# A Nanobody Interface on an MFS Transporter Permease

The surface covered by this nanobody combined strands, helices and loops, with hydrophobic side chains lying among polar and charged ones. It belonged to an MFS transporter permease from Desulfosarcina, of which the sequence below may be a single domain.

Target: MKNSDPPTAEARLPEVVIPKENAVFWMDDRGRWCNRHGRFTHKRIIDHFNRAIRRDKDGYYLTQTRGDVREKVYFNYVDTPLFVSRVITRHPIELVLNTGETMNLDPAGLFVDADQLYLRRGDERIRFGERSLMAMAPYLEEGADGFYLCIGDRRWPIPAHAPCP

Starting nanobody: EVQLVESGGGVVQPGRSLRLSCAASGFTISYFYMHWVRQAPGKGLEWIGNIGLGGNTDYNPSLKSLVTISRDDSTNTLYLQMNSLRAEDTAIYYCARSFPFVPPDDIGIFDSWGKGTLVTVSS

The two are predicted to dock like this:
């Protein structure tokens, strides 16, 4: 996450806004960027898109400053646009998000939904991607009543959430 | 189907001006970054500039004083105005489309190209 240019302190530049119904790209159920030609494959573009993810009252959007305007493009996604891309084994465990933001794992925020691992952050959910879930596996134990996070001698239950009725 | 068709090329005398057009179909050009790129004989591709979502333009610094990029959203057409043409401006000129959100300092990741139009600057 770029901490020298926070999105909440946006410059008072004029904005060019593309609503999500006019956006020509979207994020799929695994956090991959796509357009009509298929999945993005160029790392520099993918990293640029991921670092540009922001949220406001109207939803998630990409933003960048270009010259004297701020571009804002809302986009469609399936589950969440926020993914853990890397797990760093430290004390505490450190997470790197697709946005470039780093954060410490808070065990109280973990939950499972539909066999996927998530971290709750306020009213947002952050999904562990396949590689980051594999990195978490040494700390996960399944008991008769659900999953636990186990670090050293400490254990935290990981609640499961039922799907919507 | 995405198509880009350049036109307006031809033989022109040094010192004159020329406007190239790029007719786009199959998409709305204001939702993409649109670019002009050229290739002189025996040389690599040279990025000229682009026009972004709000109509903002960005130019190759070496060409900035000689060119103007514009678009007409009602006709879905991109334009390149070139002034004070020189022999070294002889090239095939292409229009191209890129994702909307190409990093500001990155050129050359394009998902669609035109066939190009030849401009020859000769006395």
């Amino acid at each position: 996450m770029k901490n020298s240019d926070p999105p909440t302190a946006e410059a008072r530049l004029p904005e060019v806004v593309i609503p999500k119904e006019n956006a020509v790209f979207w994020m799929d159920d695994r956090g991959r960027w796509c357009n009509r030609h298929g999945r993005f494959t160029h790392k520099r573009i993918i990293d640029h898109f991921n670092r540009a993810i922001r949220r406001d009252k109207d939803g998630y959007y990409l933003t960048q400053t270009r010259g004297d305007v701020r571009e804002k493009v809302y986009f469609n996604y399936v589950d969440t646009p926020l993914f853990v891309s890397r797990v760093i084994t430290r004390h505490p465990i450190e997470l790197v998000l697709n946005t470039g933001e780093t954060m410490n794992l808070d065990p109280a925020g973990l939950f499972v939904d539909a066999d996927q691992l998530y971290l709750r952050r306020g009213d947002e959910r952050i999904r562990f991607g396949e590689r980051s879930l594999m990195a978490m596996a040494p700390y996960l134990e399944e008991g008769a009543d659900g999953f636990y996070l186990c670090i050293g001698d400490r254990r935290w239950p990981i609640p499961a959430h039922a799907p919507c009725p | 189907e995405v198509q880009l068709v350049e036109s307006g090329g031809g033989v022109v005398q040094p010192g004159r001006s020329l406007r190239l057009s790029c007719a786009a179909s199959g998409f709305t050009i204001s939702y993409f970054y649109m670019h002009w790129v050229r290739q002189a004989p025996g040389k690599g591709l040279e990025w000229i500039g682009n026009i972004g979502l709000g109509g903002n333009t960005d130019y190759n610094p070496s060409l900035k004083s000689l060119v103007t990029i514009s678009r007409d959203d009602s006709t879905n057409t991109l334009y390149l105005q070139m002034n004070s043409l020189r022999a070294e401006d002889t090239a095939i000129y292409y229009c191209a489309r890129s994702f909307p959100f190409v990093p500001p300092d990155d050129i050359g990741i394009f998902d669609s190209w035109g066939k190009g139009t030849l401009v020859t600057v000769s006395s």

All structures and binding outcomes here were computed, not measured. Residues are numbered sequentially along each chain, without an antibody scheme.

In the starting model, the nanobody's CDR1 reached target Ile18, Asn22, Val24, Gln64 and Glu71, while CDR2 met Arg66, Val69 and Glu71. CDR3 spread from the target's loops across the helix bearing Ile45, His48 and Phe49 to a neighboring strand. Each step mutated the current lead, initially the starting nanobody, and was compared with it.

## CDR3 against the helix and loops

Step 1, F101A, was computed to be unfavorable. Binder Phe101 had nestled among target His48, Phe49, Ala52, Leu62, Thr63 and Gln64, with a backbone hydrogen bond to His48. The alanine variant could not be placed reliably. A methyl group probably left too much of this pocket empty.

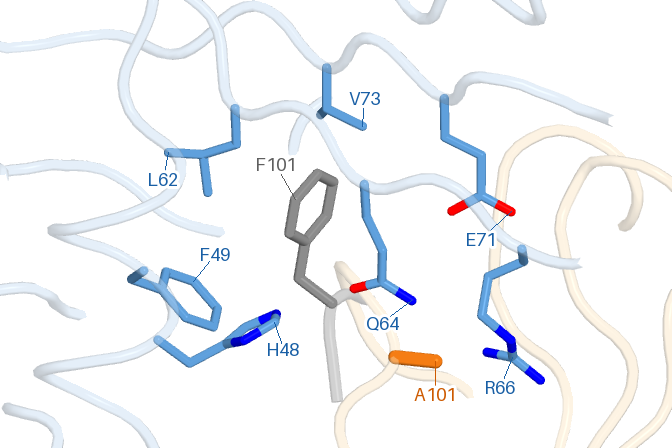
F101A, with the old side chain in gray, the new one in orange, and target residues including His48, Phe49 and Leu62 in blue. Throughout, dashed lines are the polar contacts of just the one model drawn; the discussion ignores those that don't recur across predictions.

In step 2, D111L was expected to make little difference, and the current lead stayed. Binder Asp111 had only grazed target His37, and leucine similarly brushed Asn35. Elsewhere, binder Leu53 gained a backbone hydrogen bond to target Glu71, while binder Pro100 lost its contact with target Val24. Neither side chain at 111 seemed engaged enough to matter.

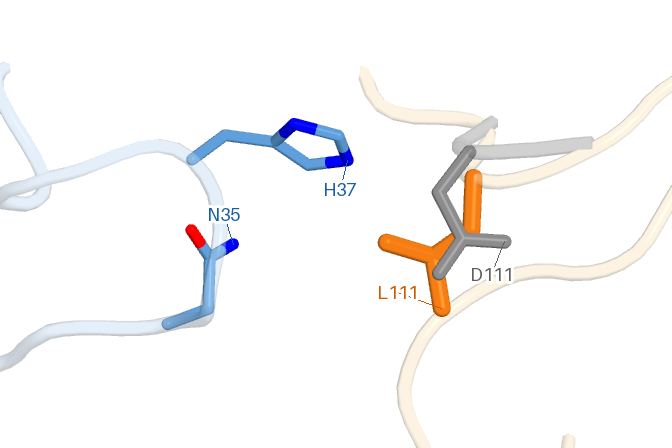
D111L near target Asn35 and His37, with the old binder laid onto the new pose.

P100L/P104H, in step 3, was expected to hurt. Binder Pro100 had rested on target Val24 and Phe25, whereas Pro104 only skimmed target His48 and Gln64. No dependable pose emerged for the variant. Proline restricts the backbone, so losing two may have loosened CDR3, although their separate effects were unresolved.

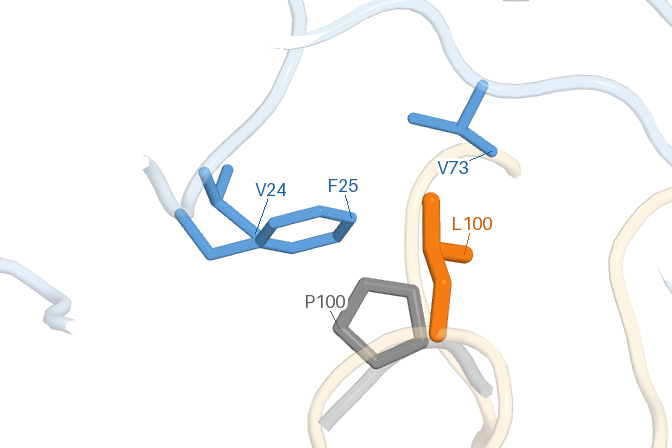
P100L beside target Val24, Phe25 and Val73.

Step 4 combined P100I/P103N and was computed to be unfavorable. Along with Pro100, it removed binder Pro103, which had lain against target Ile45 and His48. The new binding arrangement was uncertain. A polar asparagine might have suited Ile45 less well than a proline ring, but either mutation could have caused the loss.

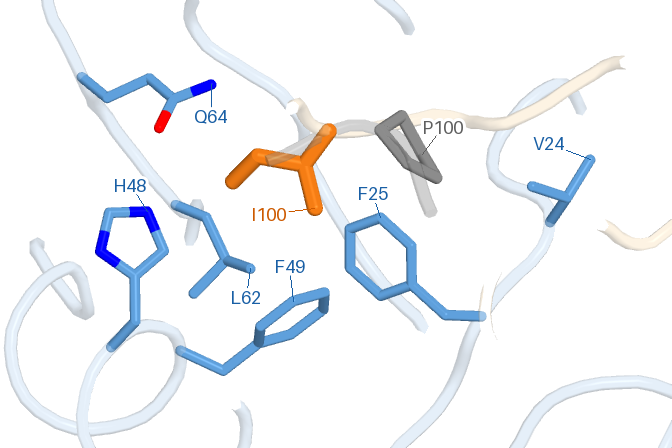
P100I with target Val24, Phe25, His48 and Phe49 among the residues drawn.

## The CDR2 turn and the center of CDR3

In step 5, G54R was expected to hurt. Binder Gly54 had made only glancing contact with target Val16, and the arginine variant gave no trustworthy pose. That small contact hardly explained the result. Glycine can adopt backbone angles that strain other residues, so the turn may have needed its flexibility or its small size.

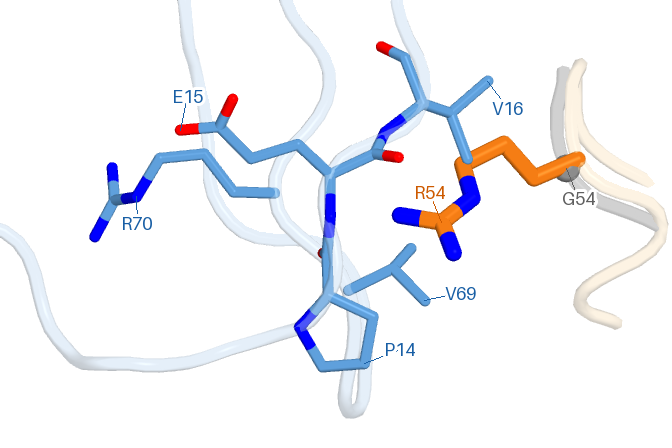
G54R near target Glu15, Val16 and Arg70, with the variant laid onto the earlier pose.

The F101S/P103N pair of step 6 was computed to be strongly unfavorable. Binder Phe101 and Pro103 had together covered the target helix from Ile45 to Ala52, and the model could not settle where their replacements sat. Exchanging two nonpolar rings for small polar groups plausibly stripped away much of that packing.

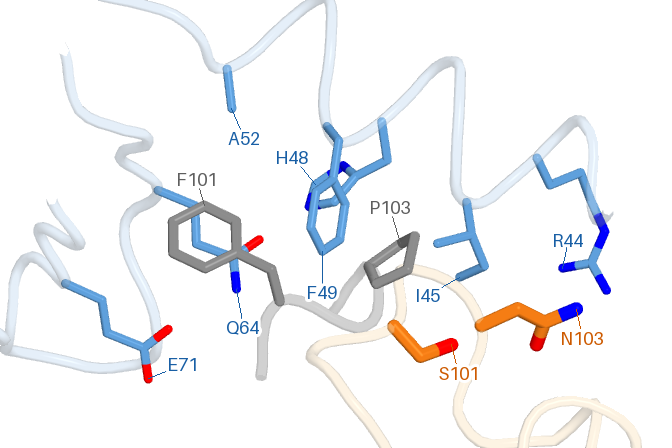
F101S/P103N laid onto the earlier pose, near target Ile45, His48, Phe49 and Gln64.

Step 7, P100F, was computed to be unfavorable. The contact between binder Pro100 and target Val24 and Phe25 gave way to an uncertain pose. Although phenylalanine is chemically compatible with such neighbors, it is much bulkier and lacks proline's backbone constraint, and either difference could have disturbed the loop.

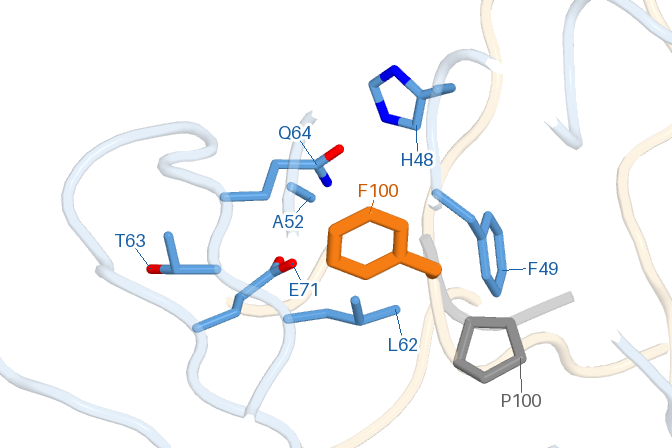
P100F shown with target His48, Phe49, Leu62 and Gln64.

P100I alone, in step 8, was also expected to hurt. Once more, no reliable arrangement replaced the proline's fit against target Val24 and Phe25. This mutation was thus harmful in the prediction even without its partner from step 4. Hydrophobicity apparently could not stand in for proline's shape.

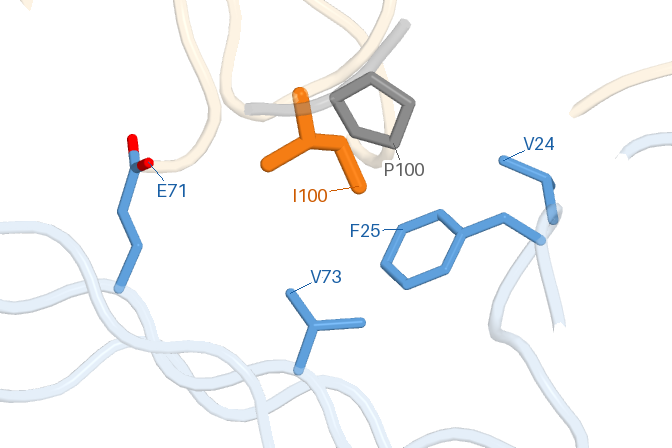
P100I with target Val24, Phe25, Glu71 and Val73.

## The helix edge

In step 9, G54S/I109F was computed to be unfavorable. Binder Ile109 had leaned on target His42 and Ile45, while Gly54 lay just within reach of target Val16. The variant's placement was too doubtful to read new contacts. Losing the glycine may have mattered, as in step 5, but the added aromatic ring could not be excluded.

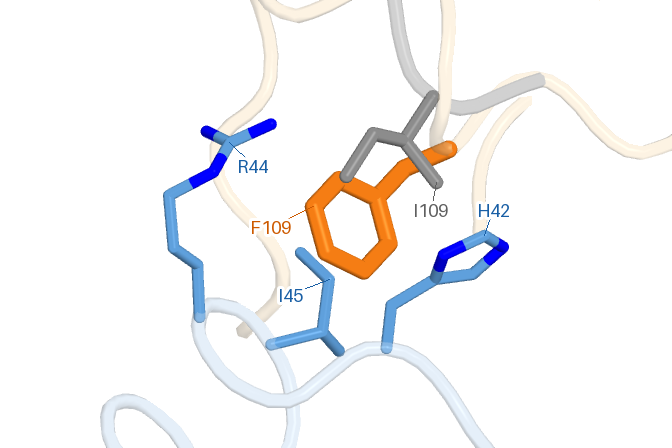
I109F near target His42, Arg44 and Ile45, with the variant laid onto the earlier pose.

Step 10, I109W/S112M, was computed to be roughly neutral and was not kept. Tryptophan retained the contact with target Ile45 and exchanged His42 for Arg44, while binder position 112 had no lasting contact before or after. The pose also shifted: binder Tyr31 left target Ile18 and Asn22 for Val24 and Arg36, and binder Thr28 gained a hydrogen bond to that arginine. Gains and losses may have canceled.

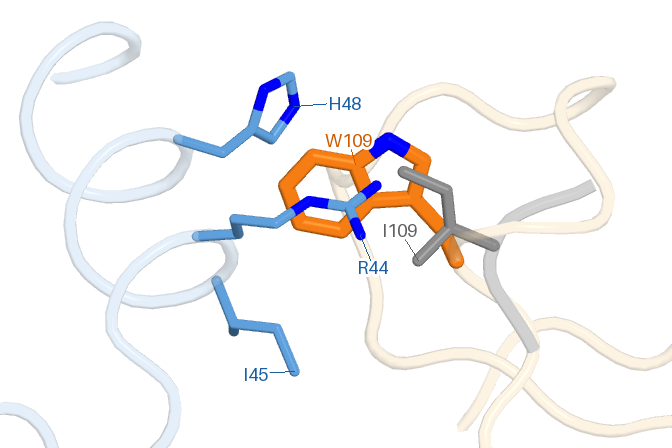
I109W beside target Arg44, Ile45 and His48, with the old binder laid onto the new pose.

## CDR1 and the central pocket

Y33P/F101H, in step 11, was expected to hurt badly. Binder Tyr33 had hydrogen-bonded to target Gln64 and Glu71, next to the pocket holding binder Phe101. The variant had no convincing pose. Proline cannot supply tyrosine's hydrogen bonds, and histidine is more polar than phenylalanine, so both mutations may have contributed.

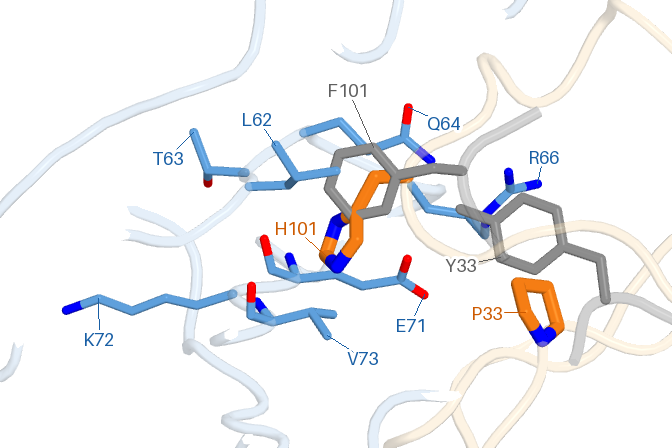
Y33P/F101H with target Leu62, Gln64, Glu71 and Val73.

In step 12, Y31R was computed to be favorable and became the current lead. Binder Tyr31 had touched target Ile18 and Asn22; arginine gave up Ile18 but kept both packing and a hydrogen bond with Asn22. In CDR3, Phe101 traded packing against target His48 for Phe25, Asp111 gained a hydrogen bond to target His37, and Pro103 lost target Ile45. The benefit may have come from this wider adjustment, since the local contacts did not explain it.

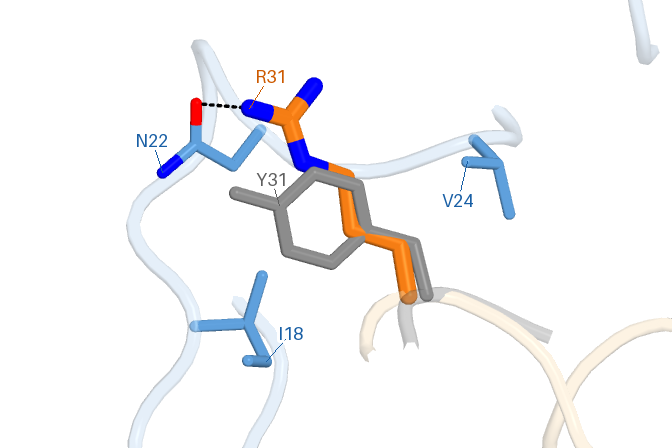
Y31R beside target Ile18, Asn22 and Val24.

Step 13, F101L, was expected neither to help nor to hurt, so phenylalanine stayed. Leucine preserved the backbone hydrogen bond to target His48 and contacts with Phe49, Leu62, Gln64 and Val73, but lost Phe25, Ala52, Thr63 and Glu71. Binder Val102 newly met target Phe49. A sizable aliphatic group apparently filled enough of the pocket, so aromaticity did not seem essential.

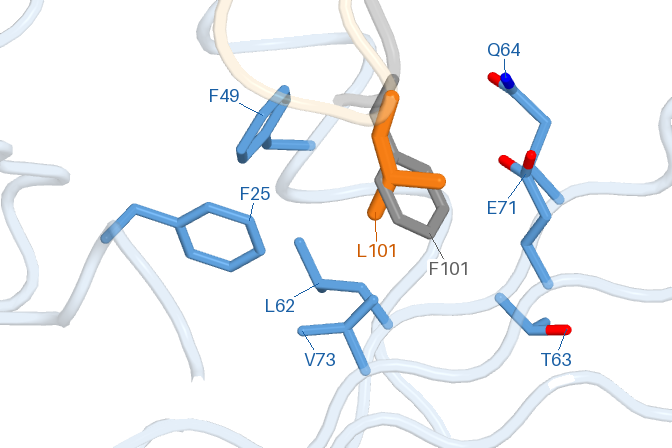
F101L among target Phe25, Phe49, Leu62, Gln64 and Val73.

## CDR2 and the target's strands and loops

For step 14, G52W/F99H was computed to be strongly unfavorable. Binder Gly52 had sat at the fringe of target Arg66 and Glu71, and binder Phe99 had lain against target Val24, Asn35 and His37. The new complex could not be modelled with confidence. Tryptophan may have crowded the strands, or histidine may have weakened the packing on the loops.

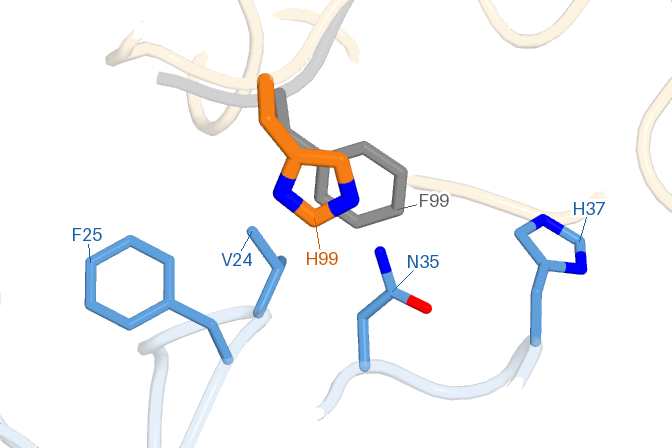
F99H laid onto the earlier pose, near target Val24, Phe25, Asn35 and His37.

T57P, in step 15, was expected to help, and it joined Y31R in the current lead. Binder Thr57 had no persistent target contact, and proline only brushed target Arg66, so contacts offered little explanation. Proline may instead have stiffened CDR2 in a shape suited to the target.

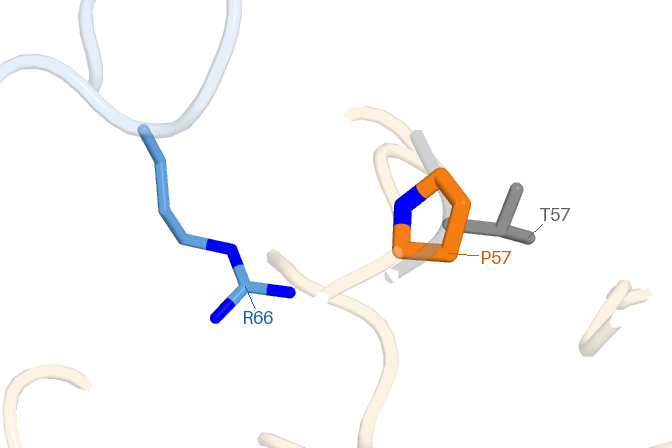
T57P near target Arg66.

Step 16, R31S, was expected to hurt considerably. Binder Arg31 in CDR1 had packed against target Asn22 and hydrogen-bonded to it, whereas serine scarcely reached Asn22 or Val24. Both tyrosine and arginine had made that bond, which suggested that a polar group here needed a long side chain to carry it.

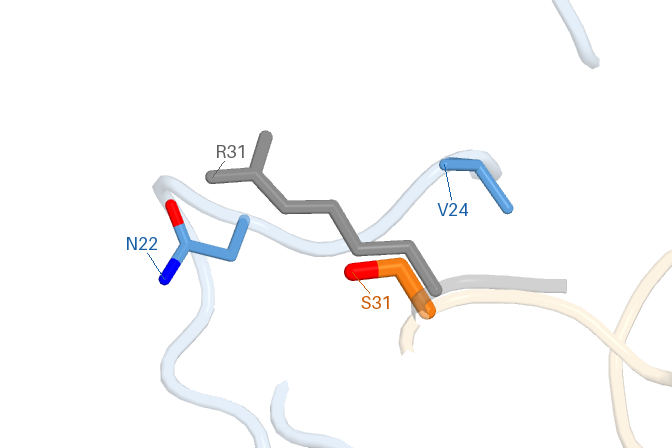
R31S beside target Asn22 and Val24.

## Target Arg66 and the aromatic cluster

In step 17, D58E/F99L was computed to be favorable, and both mutations entered the current lead. Binder Asp58 had hardly met target Arg66, but glutamate, one methylene longer, packed against it and formed a salt bridge. At binder position 99, leucine kept the contact with target Phe40 and exchanged polar Asn35 for nonpolar Phe25. Both changes made chemical sense, but neither was tested alone.

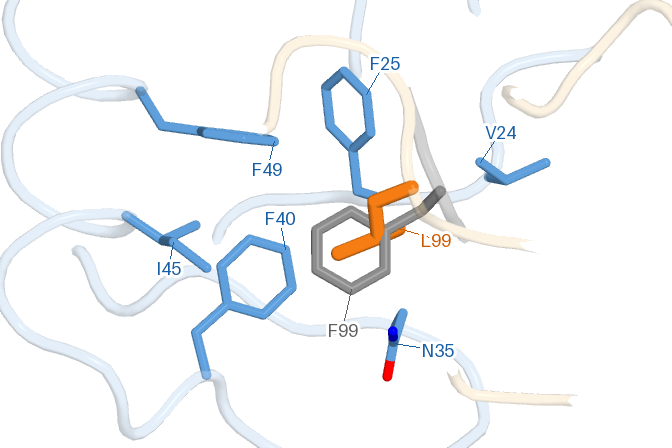
F99L among target Val24, Phe25, Asn35 and Phe40.

F101Y, in step 18, was computed to be strongly unfavorable and was discarded. Tyrosine kept the backbone hydrogen bond to target His48 and much of phenylalanine's packing, though not that with Phe25 or Glu71. It added hydrogen bonds to the backbone of target Leu62 and Glu71, and binder Tyr33 gained contact with target Arg66. These contacts did not explain so large a loss. Perhaps burying the hydroxyl cost more in lost hydration and strain than its bonds repaid.

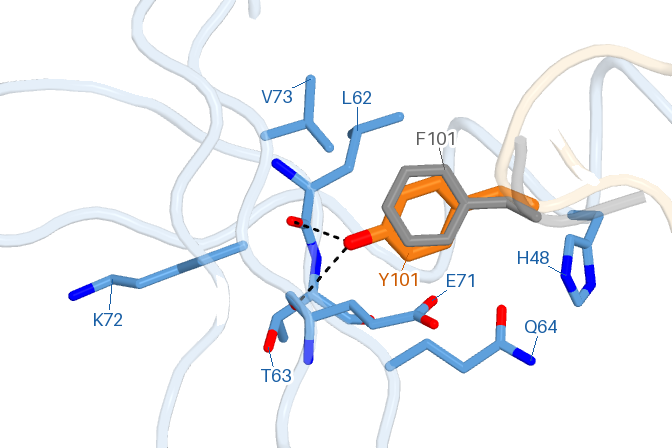
F101Y with target His48, Leu62, Gln64, Glu71 and Val73.

## The whole interface

The best design carried Y31R/T57P/D58E/F99L. It was predicted to be far more favorable than the starting nanobody, and its interface was modelled with moderate confidence.

Best design: EVQLVESGGGVVQPGRSLRLSCAASGFTISRFYMHWVRQAPGKGLEWIGNIGLGGNPEYNPSLKSLVTISRDDSTNTLYLQMNSLRAEDTAIYYCARSLPFVPPDDIGIFDSWGKGTLVTVSS

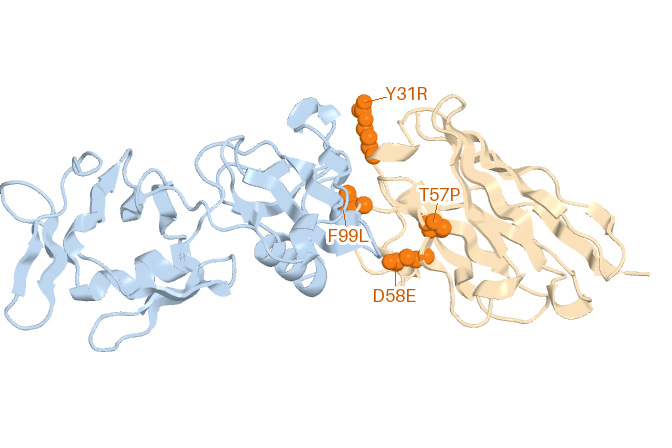
The whole complex, with the target in pale blue, the binder in pale orange, and the side chains of Y31R/T57P/D58E/F99L as orange spheres.

The predictions favored a large nonpolar side chain, phenylalanine or leucine, at binder position 101, facing target Phe49, Leu62 and Val73. Beside it they favored proline at 100, against target Val24 and Phe25. Binder position 31 did best with a long hydrogen-bonding side chain reaching target Asn22, arginine more so than tyrosine. Proline was preferred to threonine at 57, and binder Glu58 and Leu99 were favored as a pair, one meeting target Arg66 and the other target Phe25 and Phe40. Binder Tyr33 retained its hydrogen bonds to target Gln64 and Glu71, although its own contribution was never isolated.

The models argued against alanine or tyrosine at binder position 101, bulky replacements for Pro100, serine at 31 and arginine at 54. Polar residues at 103, serine or histidine at 101, and tryptophan at 52 were disfavored only as parts of pairs. Positions 109, 111 and 112 accepted some larger hydrophobic residues, with no predicted gain.